The target is a PPC domain-containing protein from Actinomycetes.

Target sequence: MIVFEVLSGELVDGLSRQAAEAGITDAAIVSLIGAADSFTVSTMPEGDALKDNITKYDLPGEMTGTGEIRNGLVHLHVVMGVEGDRAIAGHLHESVIGTHFARAYAIPTA

Starting minibinder sequence: NSGLTKKEQLREAIEQTAKNIGKMNANLEKVIKEFKEESGGDFTSYQLKQLKRLARTIAGLVADLESLFEQLAAV

The structures and binding effects described here, however plausible, are computed predictions and have not been measured.

True or false: relative to the starting design, the binder edits Q50I and R53M would favor binding to the target. False; they are predicted to disfavor it greatly. On the binder's second helix, Q50 rests against target L73, while R53 forms salt bridges with target E10 and D13 and lies against V12 and S16. The variant cannot be placed reliably on the target. Losing the positive charge is a plausible cause, but the edits are not separated. The starting design remains the template, the best design so far, on which each variant is built.

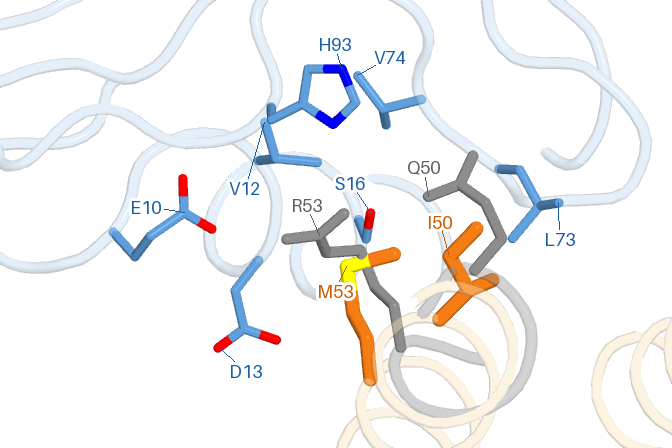
Q50I and R53M near target E10, D13 and L73, with old side chains gray, new ones orange and target residues blue. Only one of the repeated predictions is pictured each time, with dashes for its possible hydrogen bonds; the text follows the consensus of the predictions, so the two can differ.

Relative to the template, would K49R be expected to raise or lower binding? Neither; it would likely leave binding about the same. K49, on the binder's second helix, lies against target E94 and forms a salt bridge with it. Arginine keeps the charge but only grazes target I54 and H93, which suggests that the bridge to E94 is dispensable. The template keeps K49.

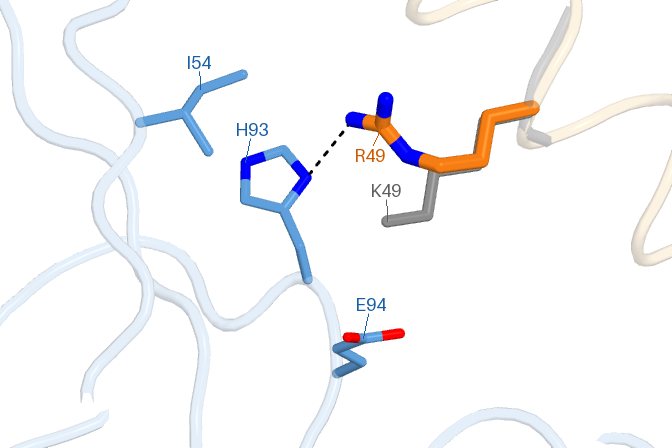
K49R beside target I54, H93 and E94.

Do K30M and R53A reduce how well the binder holds onto the target? Yes, the predicted hold is much reduced. K30, on the binder's first helix, leans on target loop residue N71, and R53 pairs with the acidic target residues E10 and D13. No dependable bound structure emerges for the variant. Alanine has neither the reach nor the charge of arginine, although K30M may share the blame. Neither edit is kept.

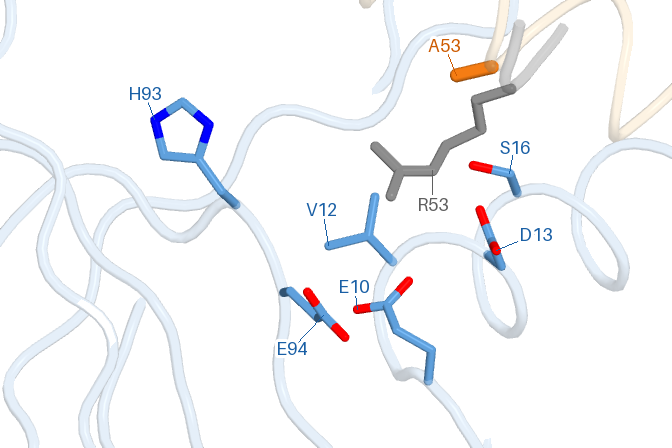
R53A with target E10, V12, D13 and S16.

Do Q16E and T57V make the binder–target association less stable? No, the modelled association becomes more stable. On the binder's first helix, Q16 has no lasting target contact, and E16 only brushes target E21. On the second, T57 skims target S16, R17 and A20, whereas V57 settles against S16 and R17. Valine replaces threonine's hydroxyl with a methyl group, which may fit better against this target helix, though neither edit is tested alone. Both enter the template.

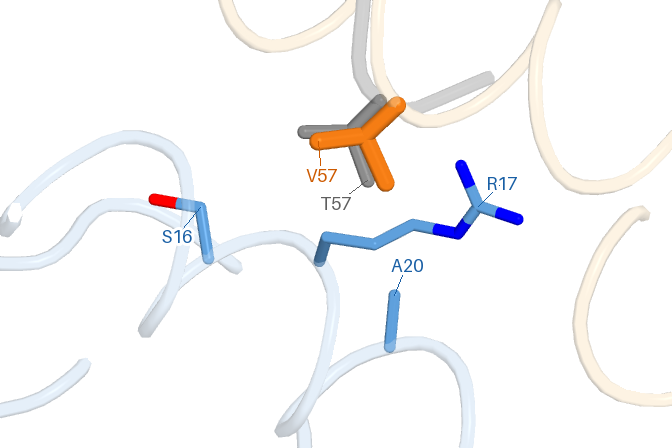
T57V facing target S16, R17 and A20.

True or false: relative to the template, N27L with V57Q would favor binding. False; the pair is predicted to disfavor it strongly. N27, on the binder's first helix, sits against target loop residues T25 and N71, and V57 against target S16 and R17. The variant has no trustworthy pose, so its contacts are unknown. Bulkier leucine or longer, polar glutamine could crowd a close fit. The template is unchanged.

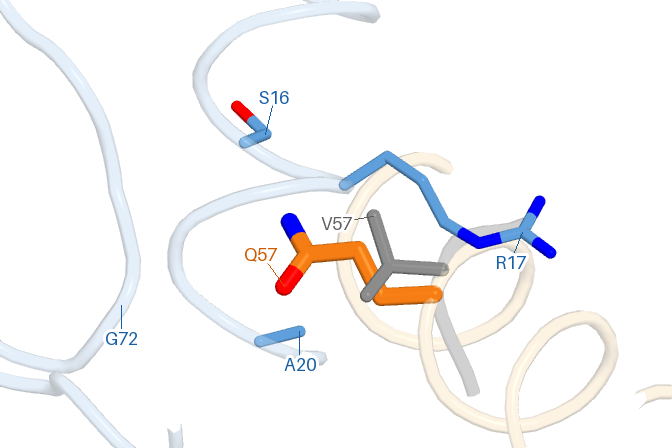
V57Q near target S16, R17, A20 and G72.

Would E16N be expected to raise or lower binding relative to the template? Neither; binding would likely stay much as it is. The binder's faint contact from E16 to target E21 disappears with asparagine, while binder V31 gains contact with target N71. Position 16 seems to matter little, which points indirectly to T57V as the source of the earlier gain. The template retains E16.

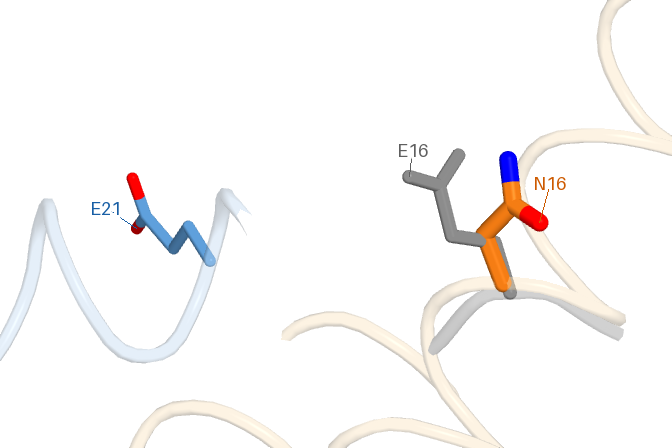
E16N and target E21.

Do V31T and K49H loosen the binder's hold on the target? Yes, the computed hold is reduced. V31, on the binder's first helix, nestles against target L73, but threonine only skims N71 and L73. Histidine at binder position 49 gives up the salt bridge to target E94 and just reaches H93. Since K49R loses that bridge without penalty, the weakened nonpolar contact at position 31 is a reasonable suspect, though unproven. Both edits are dropped.

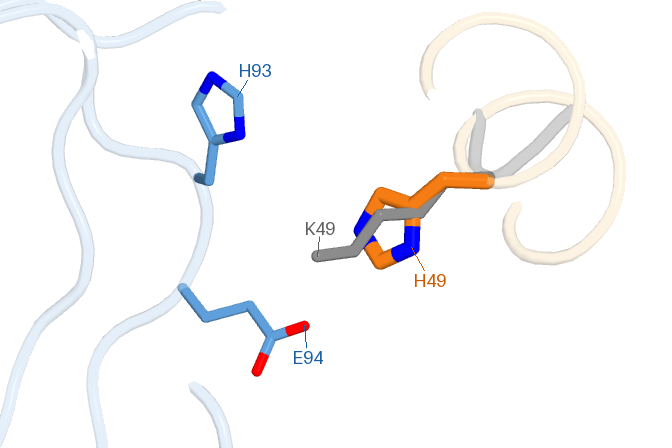
K49H beside target H93 and E94.

Do R56Q and L61F make the association less stable? Yes, it is predicted to become far less stable. Both positions are on the binder's second helix, where R56 forms a salt bridge with target D13 and L61 lies against target E21. The variant finds no convincing placement. Glutamine removes a charge and phenylalanine adds a large ring, and either or both could be responsible. The template stays as it is.

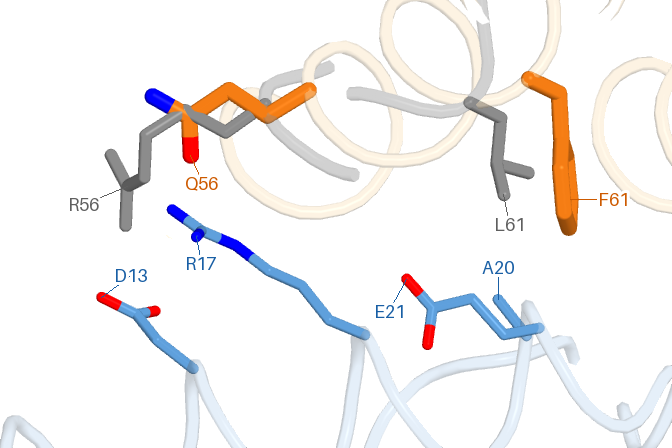
R56Q and L61F with target D13, R17, A20 and E21.

True or false: R53Q alone would favor binding relative to the template. False; it is predicted to disfavor binding. Arginine's salt bridges to target E10 and D13, and its packing against V12, D13 and S16, give way to hydrogen bonds with D13 and S16. Elsewhere, binder V31 gains contact with target N71, and binder K49 stops packing against target E94. Neutral hydrogen bonds appear to be an incomplete substitute for a positive charge at this acidic patch. R53 stays.

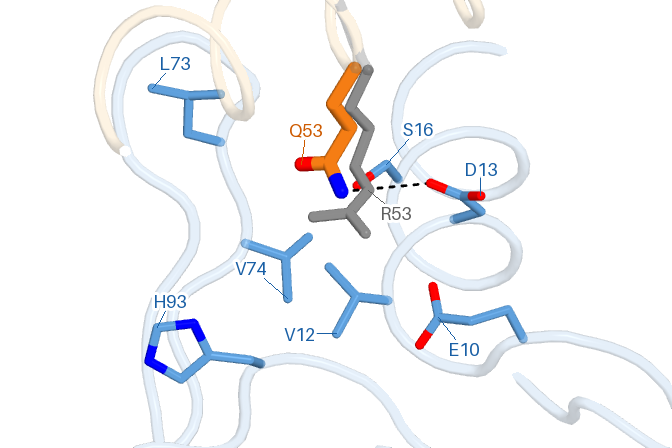
R53Q among target E10, V12, D13 and S16.

Relative to the template, would R53P be expected to raise or lower binding? Lower it, most likely, and by a wide margin. Of arginine's contacts, proline keeps only the one with target V12. The surroundings shift too: binder Y46 meets target D52, binder K49 moves its packing from target E94 to I54 and H93, and binder L61 leaves target E21. Besides lacking the charge, proline cannot donate a backbone hydrogen bond and may distort the helix. The edit is discarded.

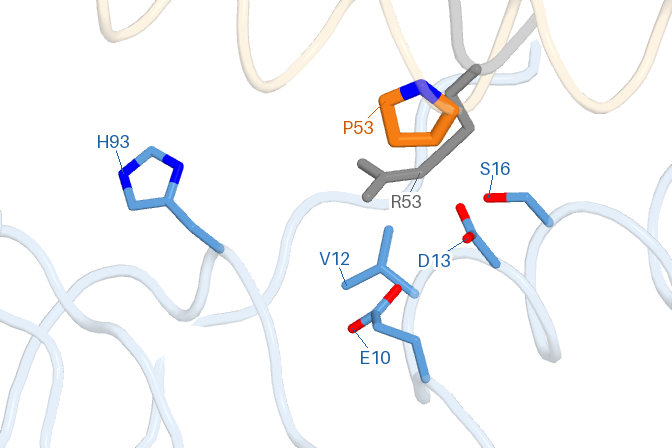
R53P near target E10, V12, D13 and S16.

Do E34R and R53A reduce how well the binder holds on? Yes, the modelled hold is far weaker. E34, on the binder's first helix, forms a salt bridge with R70 on a target strand, and R53 bridges to target E10 and D13. No reliable complex is obtained for the variant. Reversing the charge at position 34 could repel target R70, but its cost cannot be separated from that of losing R53. Neither edit is carried forward.

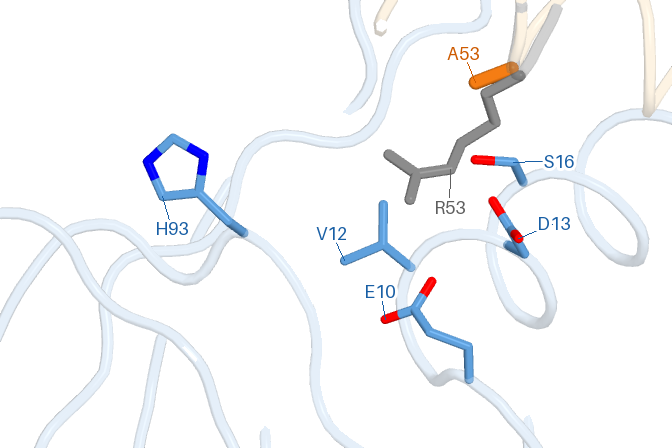
R53A alongside target E10, V12, D13, S16 and H93.

Does N27A make the association less stable? No, the predicted association becomes more stable. Asparagine contacts target T25 and N71, while alanine keeps only N71. Binder N20 gains packing with target G23, as does binder V31 with target N71. In exchange, N20 loses its hydrogen bond to the backbone of target A20, and binder K23 and K49 lose packing with target T25 and E94, respectively. Small, helix-favoring alanine may steady the first helix and sit more easily against the target's loops. N27A joins the template.

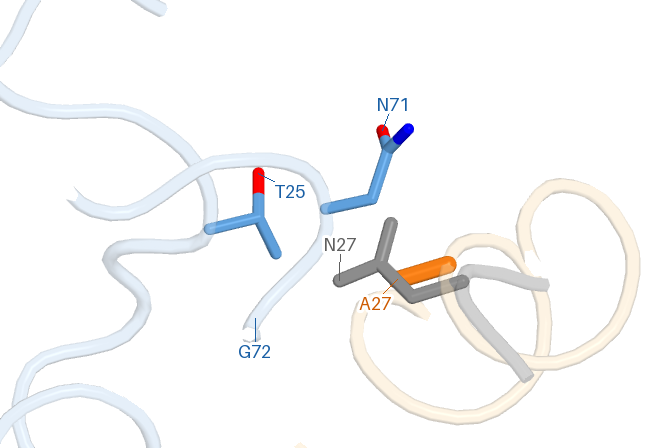
N27A facing target T25, N71 and G72.

True or false: relative to the template, L61I with D64A would favor binding. False; the pair is expected to disfavor it. Binder L61 covers target A20 and E21, whereas isoleucine reaches only A20. D64, further along the second helix, forms a salt bridge with target R17 but also lies near the like charge of E21; alanine makes no steady contact. Any relief from repulsion seems to be outweighed by the lost bridge, the reduced packing or both. The template keeps L61 and D64.

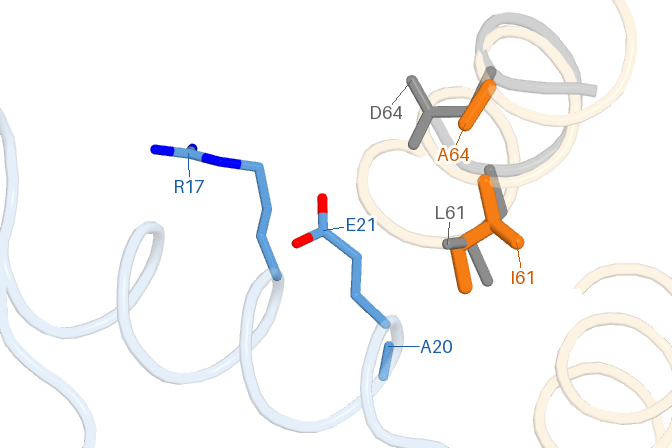
L61I and D64A with target R17, A20 and E21.

Would K19A with V62K be expected to raise or lower binding relative to the template? Raise it, most likely. Neither position 19 on the binder's first helix nor position 62 on its second touches the target steadily, before or after, so the contacts do not explain the gain. An effect on the binder's own helices is possible but speculative. Both edits pass into the template.

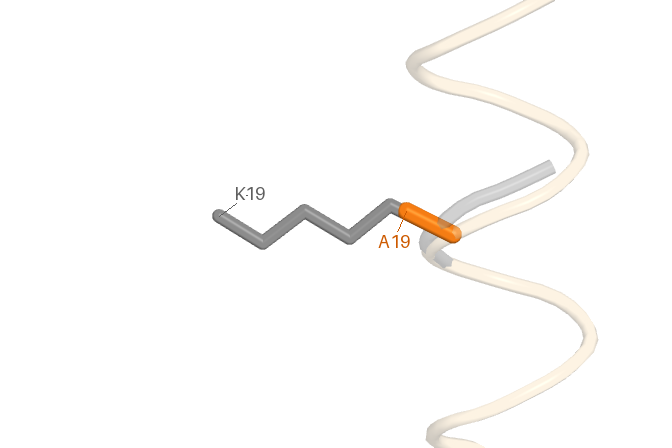
K19A on the binder, with no target residue close enough to be drawn.

Does R53H weaken the binder's hold on the target? Yes, the predicted hold falls sharply. Arginine reaches target E10 and D13 while lying along V12 and S16, but with histidine the binder cannot be positioned with confidence. Histidine is shorter and mostly uncharged at neutral pH, so this result, like the others at position 53, suggests a need for both length and positive charge. The template is unchanged.

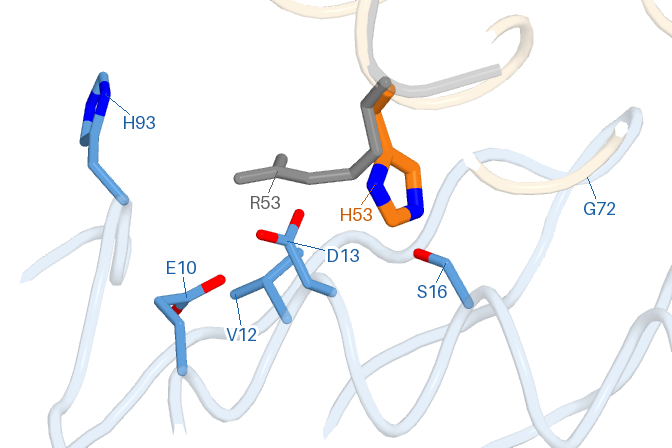
R53H laid onto the template's pose, near target E10, V12, D13 and S16.

Do L28Y and Q50N make the association less stable? No, its computed stability is about the same. Position 28, on the binder's first helix, has no lasting target contact as either leucine or tyrosine. At position 50, the shorter asparagine still rests against target L73, as glutamine does, which probably explains the tolerance. Neither edit is adopted.

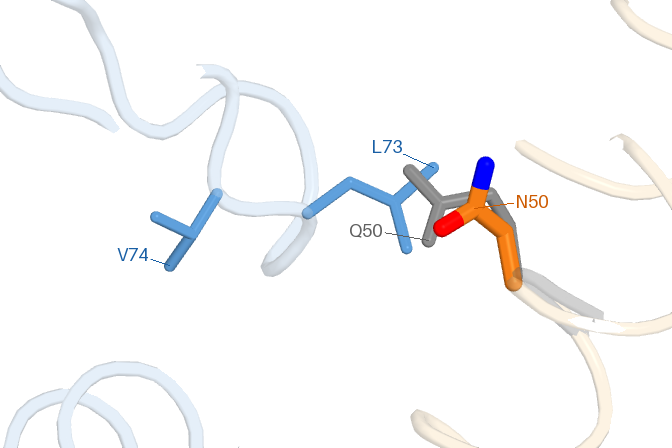
Q50N beside target L73 and V74.

The best design overall carries Q16E, K19A, N27A, T57V and V62K. It is predicted to bind far better than the starting design, and its interface is modelled with confidence.

Final sequence: NSGLTKKEQLREAIEETAANIGKMNAALEKVIKEFKEESGGDFTSYQLKQLKRLARVIAGLKADLESLFEQLAAV

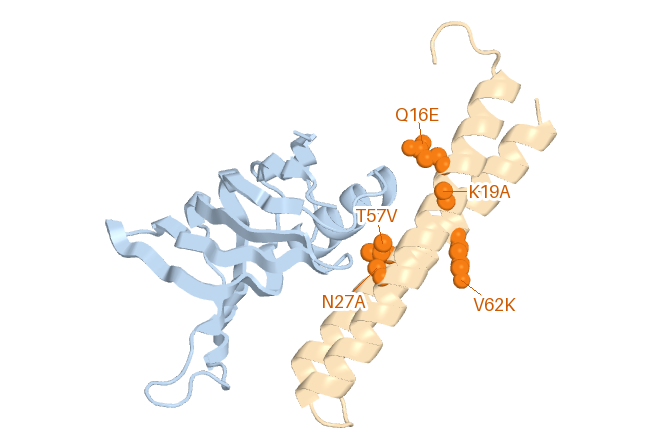
The whole final complex, with the target pale blue, the binder pale orange and the side chains that differ from the start as orange spheres.

For this target, the predictions most clearly favor arginine at binder position 53, where a long, positive side chain meets target E10 and D13. In the final model, further salt bridges join binder R56 to target D13, D64 to R17, E34 to R70 and K49 to E94. The last appears dispensable, while the others are altered only alongside another edit, leaving their individual worth uncertain.

The predictions also favor compact, nonpolar side chains where the surfaces meet closely: alanine at binder position 27 against target N71 and, probably, valine at 57 against target S16 and R17. Nonpolar binder residues V31, F35 and L54 gather with Q50 around target L73, while binder M24 and L61 cover target A20. Binder N20 and K23 supply hydrogen bonds to the target backbone, though neither is varied. Away from the interface, binder A19 and K62 are favored as a pair.

The predictions argue against replacing R53, even with a residue that can form hydrogen bonds. Less certainly, because the edits come in pairs, they discourage bulkier side chains at binder positions 27, 57 and 61, isoleucine at 61, a polar residue at 31, and removing or reversing the charges at 34, 56 and 64.